A minibinder for an actinomycete RICIN domain-containing protein

The target is a RICIN domain-containing protein from Actinomycetes, and the sequence used here may be a single domain of it.

Target sequence: MAKFTATLMARHSNKLASVIGESADKGAKVVQWTDKGKTNQEWSLETTNAGYYVVRAVHSGKALSVLGEGLQDGAEAVQWDYVNKLNQEWRLVQQDNGYFSIEARHSGKALSVTAEGGEDGATLVQWAYKGKHNQHFRLG

The site is mostly β-strand and takes in both ends of the target chain, Met1 to Thr7 and Arg138 to Gly140. It also includes Glu42, the strands and loop from Thr47 to Tyr53, and a patch around Leu92, Gln94 and Phe100. The binder has 75 residues and three helices.

Starting binder: EGFKEAEKGLSLEEIKRMFYDFMDLLIEIFYKVMEVRAERGYSKEELRKKFDEFFKEIREDIEEFDKEYEEKKRQ

In silico complex, binder last:
């Protein structure tokens, strides 16, 4: 299956989706962080046959996942072993000015930086799409 | 590979259309990523290497799909 790597830069903060602490552990949180040029801030987008992507952190090979298959707003984004579950598959939806929303297959909710926080370490969660810049990502 | 997932009641023509539509979208997204990298100062050689790698994979996927499609069509 075709794949390529990209950074995911949150529009509101210009910070990158990153696995906290360069952790290799399943369950490690995904946060925004200043670009350090590290592989825990690079993501491999790998196609599925259903038009969704598996999004793997390059450093660990683990899949971007919504913790616990949660359906609620605020369910945390983590890295996890890929086990063919819908909470580990994502749709890229083009928005304006070259930004994308990244929507979890199981819930239809958008990857979001919690509380529109601007700081390093602000967690990523799923949240109902509201069109806010903390739900928009530039791939690069 | 796409045929196993799409055999859930779709016609062969619908499966083919879905595959090529998805490949078109993937290519479009890849081009957008490369544009951002060019803006960030990646060299022409770095970009060309990524293009070559990506399109090699695309060709392989298309060839594999076409082979499976023709085999299914003859059955």
């Amino acid at each position: 299956m075709a794949k390529f790597t990209a950074t995911l830069m949150a529009r509101h903060s210009n910070k990158l989706a990153s696995v906290i602490g360069e952790s290799a552990d399943k369950g490690a949180k995904v946060v925004q962080w200043t670009d350090k040029g590290k592989t825990n801030q690079e993501w491999s987008l790998e196609t599925t046959n259903a038009g969704y992507y598996v999004v793997r952190a390059v450093h660990s090979g683990k899949a971007l996942s919504v913790l616990g298959e949660g359906l609620q707003d605020g369910a945390e984004a983590v890295q996890w072993d890929y086990v063919n579950k819908l909470n580990q598959e994502w749709r890229l939806v083009q928005q304006d000015n070259g930004y994308f929303s990244i929507e979890a297959r199981h819930s239809g909710k958008a990857l979001s930086v919690t509380a529109e926080g601007g700081e390093d370490g602000a967690t990523l969660v799923q949240w109902a799409y509201k069109g806010k810049h903390n739900q928009h990502f530039r791939l690069g | 590979e796409g045929f196993k997932e799409a055999e859930k009641g779709l016609s062969l023509e619908e499966i083919k259309r879905m595959f090529y539509d998805f490949m078109d979208l993937l290519i479009e997204i890849f081009y957008k990523v490369m544009e951002v990298r060019a803006e960030r100062g990646y060299s022409k050689e770095e970009l060309r290497k990524k293009f070559d790698e990506f399109f090699k994979e695309i060709r392989e996927d298309i060839e594999e799909f076409d082979k499976e499609y023709e085999e299914k069509k003859r059955q």

All structures and binding effects described here are computed, and none is measured. Each mutant is made from the incumbent, the best design so far, and compared with it. Substitutions are always in the binder.

1. Glu39→Gly removes a helix 2 side chain that only grazes target Arg138. Predicted affinity is essentially unchanged, and the starting design remains the incumbent. Gly39 makes no lasting contact, so the glutamate probably contributes little at this stage.

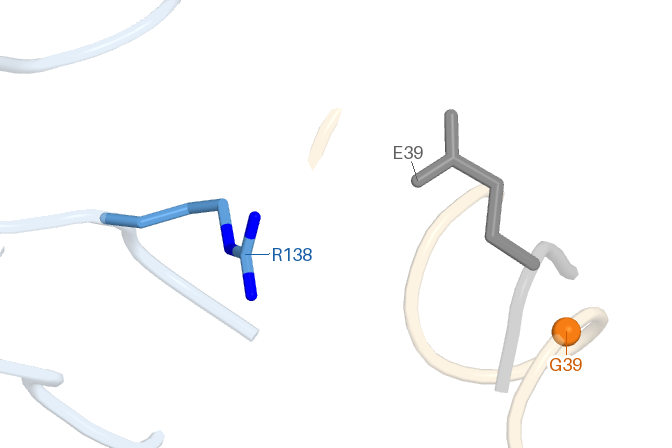
Glu39→Gly near target Arg138, with the old side chain in gray, the new residue in orange and the target in blue. In every panel, a dashed line is a polar contact in that particular model; the text goes by what most predictions agree on, which may be fewer bonds.

2. Arg37→Lys alters a helix 2 residue that hydrogen-bonds to the target backbone at Thr5 and Gly140. Predicted affinity rises sharply, and this mutant becomes the incumbent. Lysine keeps those bonds, packs against Gly140 and forms a salt bridge with target Glu42, while binder Arg40 gains a bond to the Gly140 backbone. A compact ammonium group may fit between the target's chain ends better than a broad guanidinium.

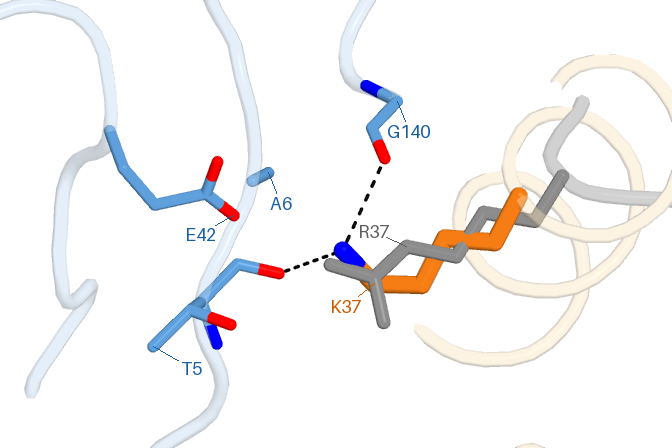
Arg37→Lys among target Thr5, Ala6, Glu42 and Gly140.

3. Phe22→Arg replaces a helix 2 ring lying against target Thr47, Gly51 and Tyr53. Computed binding holds steady, and the incumbent stays. Arginine leaves Tyr53 but reaches target Asn49 and bonds to the Thr48 backbone, and binder Phe3 also meets Asn49. The gains plausibly offset the lost aromatic contact.

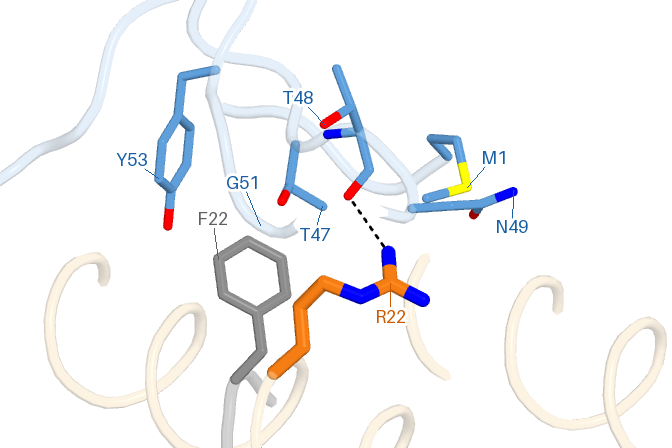
Phe22→Arg with target Thr47, Thr48, Asn49, Gly51 and Tyr53.

4. Glu1→Ser, Leu26→Ile, Ile29→Trp and Lys37→His come together. On the target, Glu1 brushes Asn49, Leu26 covers Phe4, Thr47 and Tyr53, Ile29 meets Phe4, Leu92 and Phe100, and Lys37 holds Thr5, Glu42 and Gly140. The mutant is predicted to bind far more weakly and is dropped. The binder now sits differently: Ser1 and His37 have no steady partner, Ile26 keeps only Phe4, and Trp29 lies on Phe4, Leu139 and Gly140, bonding to the Gly140 backbone. Tryptophan's bulk and the missing lysine are both suspects, though neither is tested alone.

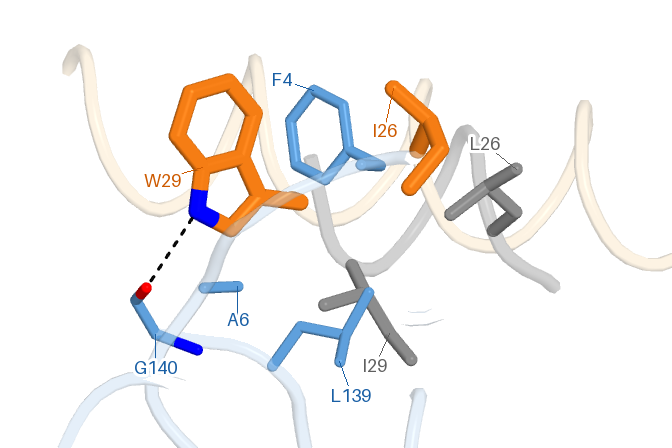
Ile29→Trp and Leu26→Ile near target Phe4, Ala6, Leu139 and Gly140, with the old binder superposed on the new pose.

5. Phe22→Leu puts a smaller hydrophobe in place of the ring on target Thr47, Gly51 and Tyr53. The mutant is level with the incumbent by the score, so phenylalanine stays. Leucine touches only Gly51, and binder Leu26 loses Thr47. Contacts gained elsewhere may compensate, with binder Val36 reaching target Leu139 and binder Phe54 reaching target Ala2.

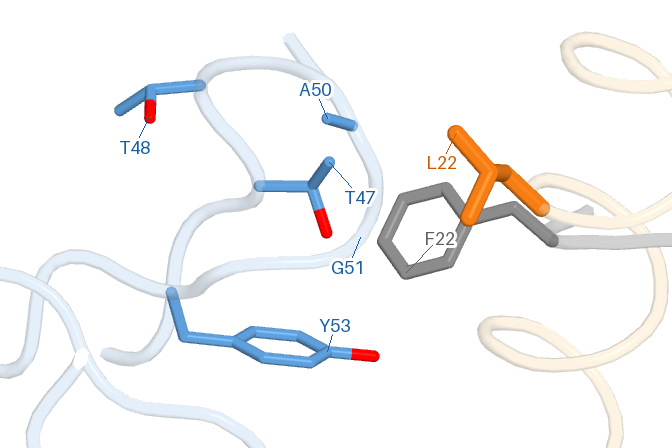
Phe22→Leu beside target Thr47, Gly51 and Tyr53.

6. Leu26→Thr changes a helix 2 residue resting on target Phe4, Thr47 and Tyr53. Computed binding goes up, and the substitution is carried forward. Threonine gives up Phe4 but keeps the other contacts and hydrogen-bonds to Tyr53, which likely explains the gain. Binder Lys37 loses its salt bridge to target Glu42, suggesting that this pairing is dispensable.

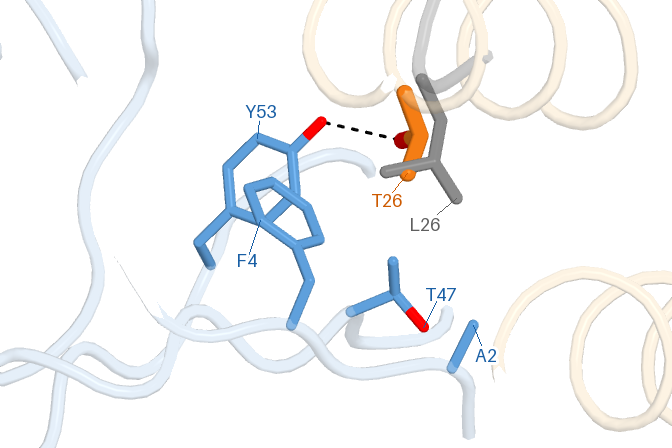
Leu26→Thr with target Ala2, Phe4, Thr47 and Tyr53.

7. Phe3→Trp enlarges a helix 1 residue that has no consistent target contact. Predicted affinity hardly moves, and the incumbent stands. The indole lies on target Asn49, Ala50 and Gly51, perhaps too shallowly to bury much useful surface.

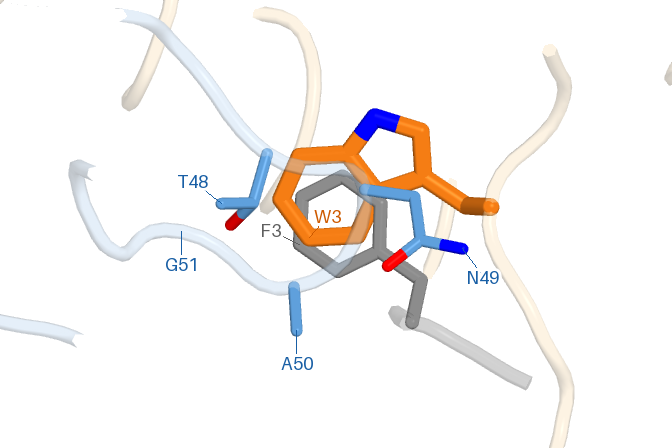
Phe3→Trp near target Asn49, Ala50 and Gly51, with the old binder superposed on the new pose.

8. Met18→Lys puts a charge at a helix 2 position with no stable partner on the target. The result is a tie by the score, and methionine is retained. Lysine finds no partner either, which probably accounts for the indifference.

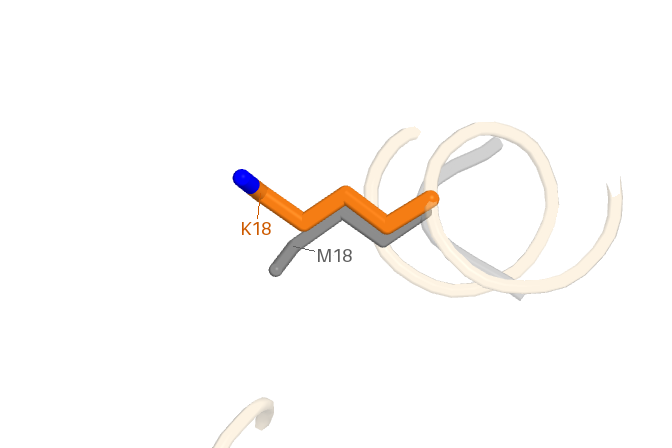
Met18→Lys, with no target residue close enough to draw.

9. Val36→Gln lengthens a helix 2 side chain that touches target Gly140. The mutant is predicted to bind about as tightly and is not kept. Glutamine reaches target Arg138 as well, but ordering a flexible side chain may cost what the contact earns.

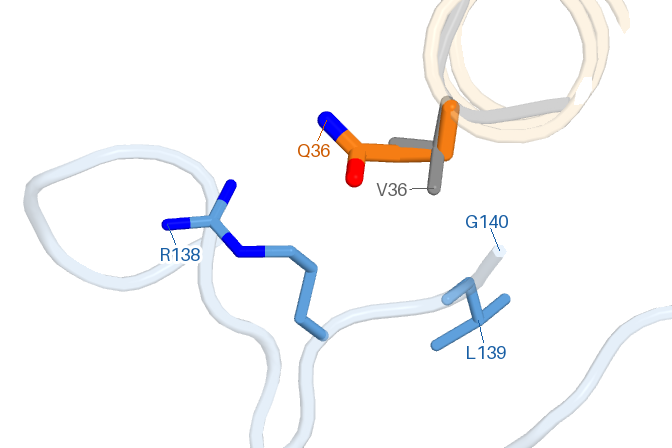
Val36→Gln beside target Arg138, Leu139 and Gly140.

10. Lys4→Val, Glu7→Asn, Met18→Lys and Lys32→Gln are combined. Of the old residues, only Lys32 in helix 2 steadily touches the target, at Phe100. The mutant is superior by the score, and all four substitutions pass into the incumbent. Gln32 keeps Phe100 and hydrogen-bonds to target Gln94. Asn7 in helix 1 and Lys18 bond to the target backbone at Asn49 and Ala50 respectively, and binder Glu1 and Ala6 also engage Asn49, while Val4 remains free. The added hydrogen bonds are a plausible cause, but no one substitution can be credited. Met18→Lys was neutral alone, so any contribution from it seems to depend on the others.

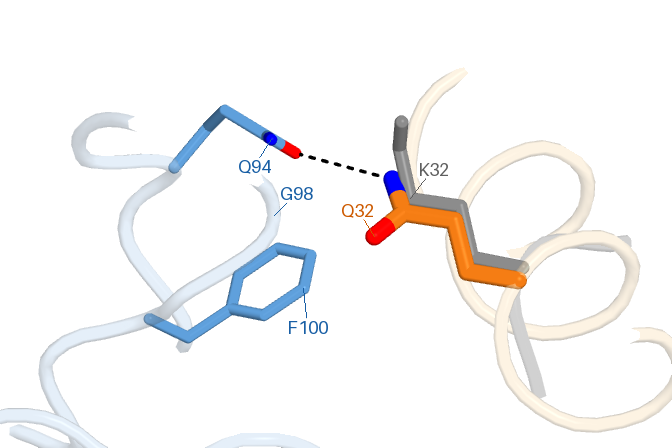
Lys32→Gln with target Gln94, Gly98 and Phe100.

11. Arg40→Lys shortens a helix 2 residue that forms a salt bridge with target Glu42 and bonds to the Gly140 backbone. Computed binding is much the same, and arginine stays. Lysine trades both interactions for a hydrogen bond to target Thr7, apparently an even exchange.

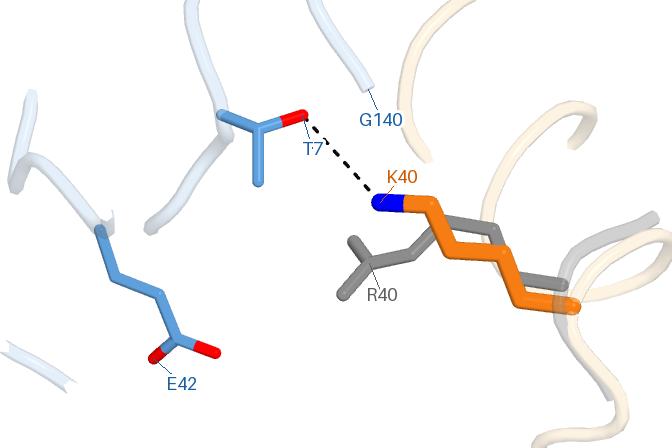
Arg40→Lys near target Thr7, Glu42 and Gly140.

12. Phe22→Thr, Phe30→Ile, Arg40→His and Phe54→Met are made at once. On the target, Phe22 covers Thr47 and Gly51 to Tyr53, Phe30 meets Phe4, Arg40 holds Glu42 and Gly140, and Phe54 touches Ala2 and Phe4. Predicted affinity falls steeply, and the mutant is discarded. Thr22 retains only Thr47, Ile30 and Met54 touch just Phe4, and His40 disengages. Binder Thr26 shifts its packing from Thr47 and Tyr53 to Phe4, and binder Gln32 leaves target Phe100 for the Gly98 backbone. Removing three rings probably unsettles the hydrophobic face, although that effect cannot be separated from losing Arg40.

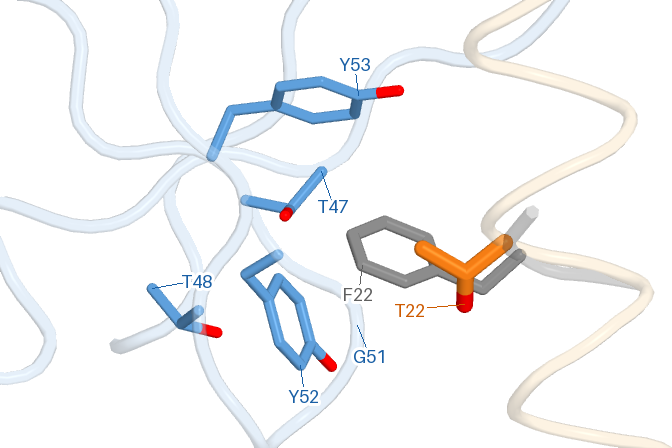
Phe22→Thr beside target Thr47, Gly51, Tyr52 and Tyr53.

13. Val36→Glu introduces an acid where valine rests on target Gly140. The mutant is neither superior nor inferior by the score, and valine remains. Glutamate adds a salt bridge to target Arg138 and binder Glu28 bonds to target Gln94, while binder Gln32 moves from Phe100 to Gly98 on the target. The ion pair may only just repay the cost of shedding water.

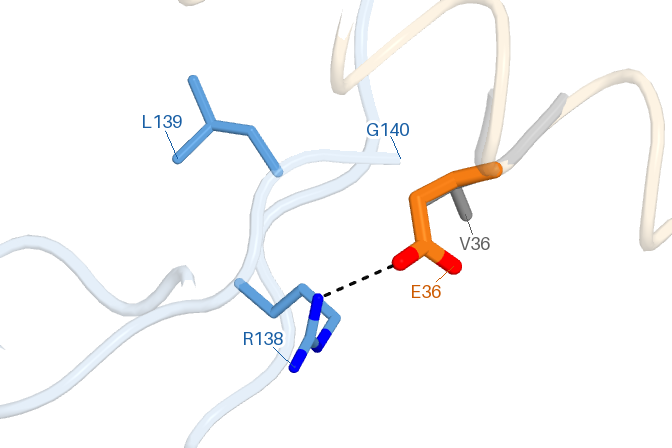
Val36→Glu with target Arg138, Leu139 and Gly140.

14. Leu25→Glu replaces a helix 2 residue in glancing contact with target Tyr53, Leu92 and Phe100. Predicted affinity stays level, leaving the incumbent in place. Glutamate still skims Tyr53 and Leu92, and its charge can presumably stay solvated at the rim of the interface.

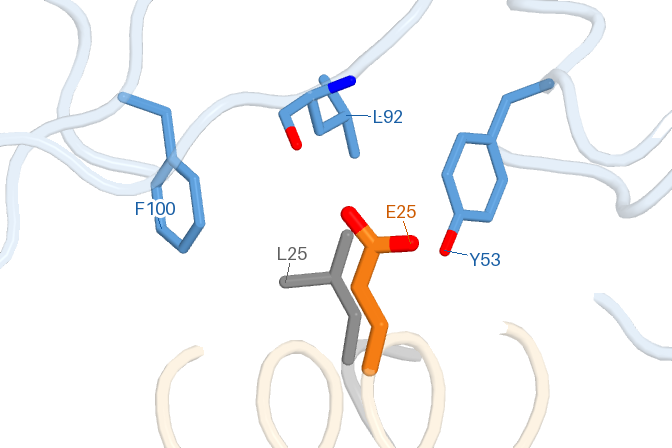
Leu25→Glu near target Tyr53, Leu92 and Phe100.

15. Phe54→Ile exchanges the helix 3 ring that sits on target Ala2 and Phe4. Computed binding shows no real change, and phenylalanine is kept. Isoleucine holds both partners and adds target Lys3, while packing is lost between binder Thr26 and target Tyr53, and between binder Ile58 and Ala2. An aliphatic side chain appears sufficient here.

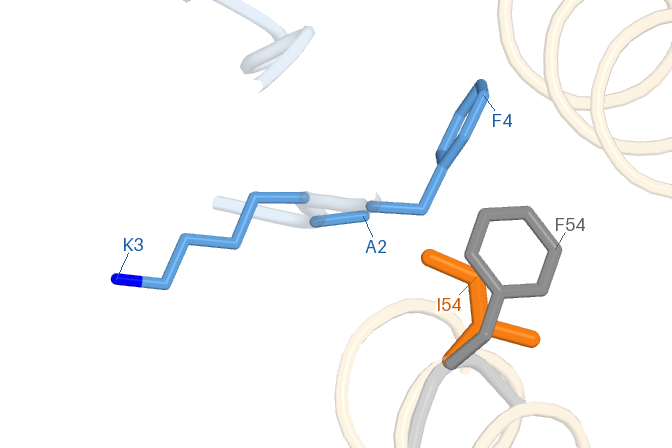
Phe54→Ile against target Ala2, Lys3 and Phe4.

16. Gln32→Glu turns the amide that bonds to target Gln94 and lies against Phe100 into a carboxylate. The mutant is predicted to bind about equally well and is not adopted. Both contacts survive, suggesting that shape and hydrogen-bond acceptance matter more here than neutrality.

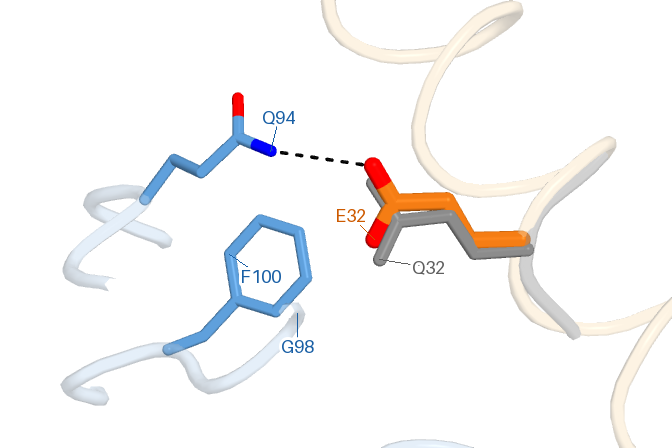
Gln32→Glu with target Gln94, Gly98 and Phe100.

The best design overall is mutant 10, which is predicted to bind far more tightly than the start and has a confidently modelled interface. It carries Lys4→Val, Glu7→Asn, Met18→Lys, Leu26→Thr, Lys32→Gln and Arg37→Lys.

Final binder: EGFVEANKGLSLEEIKRKFYDFMDLTIEIFYQVMEVKAERGYSKEELRKKFDEFFKEIREDIEEFDKEYEEKKRQ

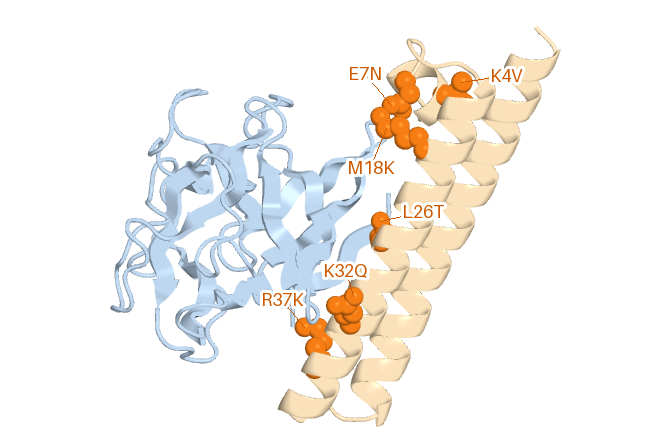
The final complex, with the target pale blue, the binder pale orange and side chains that differ from the start as orange spheres.

The predictions favor a hydrophobic center bordered by well-placed hydrogen bonds. Binder Ile29, Phe30, Val33 and Phe54 gather around target Phe4, while binder Glu57 and Asp61 bond to the target's N-terminal backbone. The clearest preferences are lysine at binder position 37, reaching the target backbone at Thr5 and Gly140, and threonine at 26, facing target Tyr53. Glutamine or glutamate at 32 suits target Gln94, and binder Asn7 and Lys18 engage the target's Asn49–Ala50 loop, though the benefit at these three positions is seen only in combination.

Taken singly, binder position 22 accepts phenylalanine, leucine or arginine, 54 accepts phenylalanine or isoleucine, and 40 accepts arginine or lysine. The substitutions tried at 3, 25, 36 and 39 make little computed difference, even when they add contacts. The changes to avoid, each judged from a combined mutant, are adding bulk at 29 while losing Lys37, and stripping several interface aromatics along with Arg40.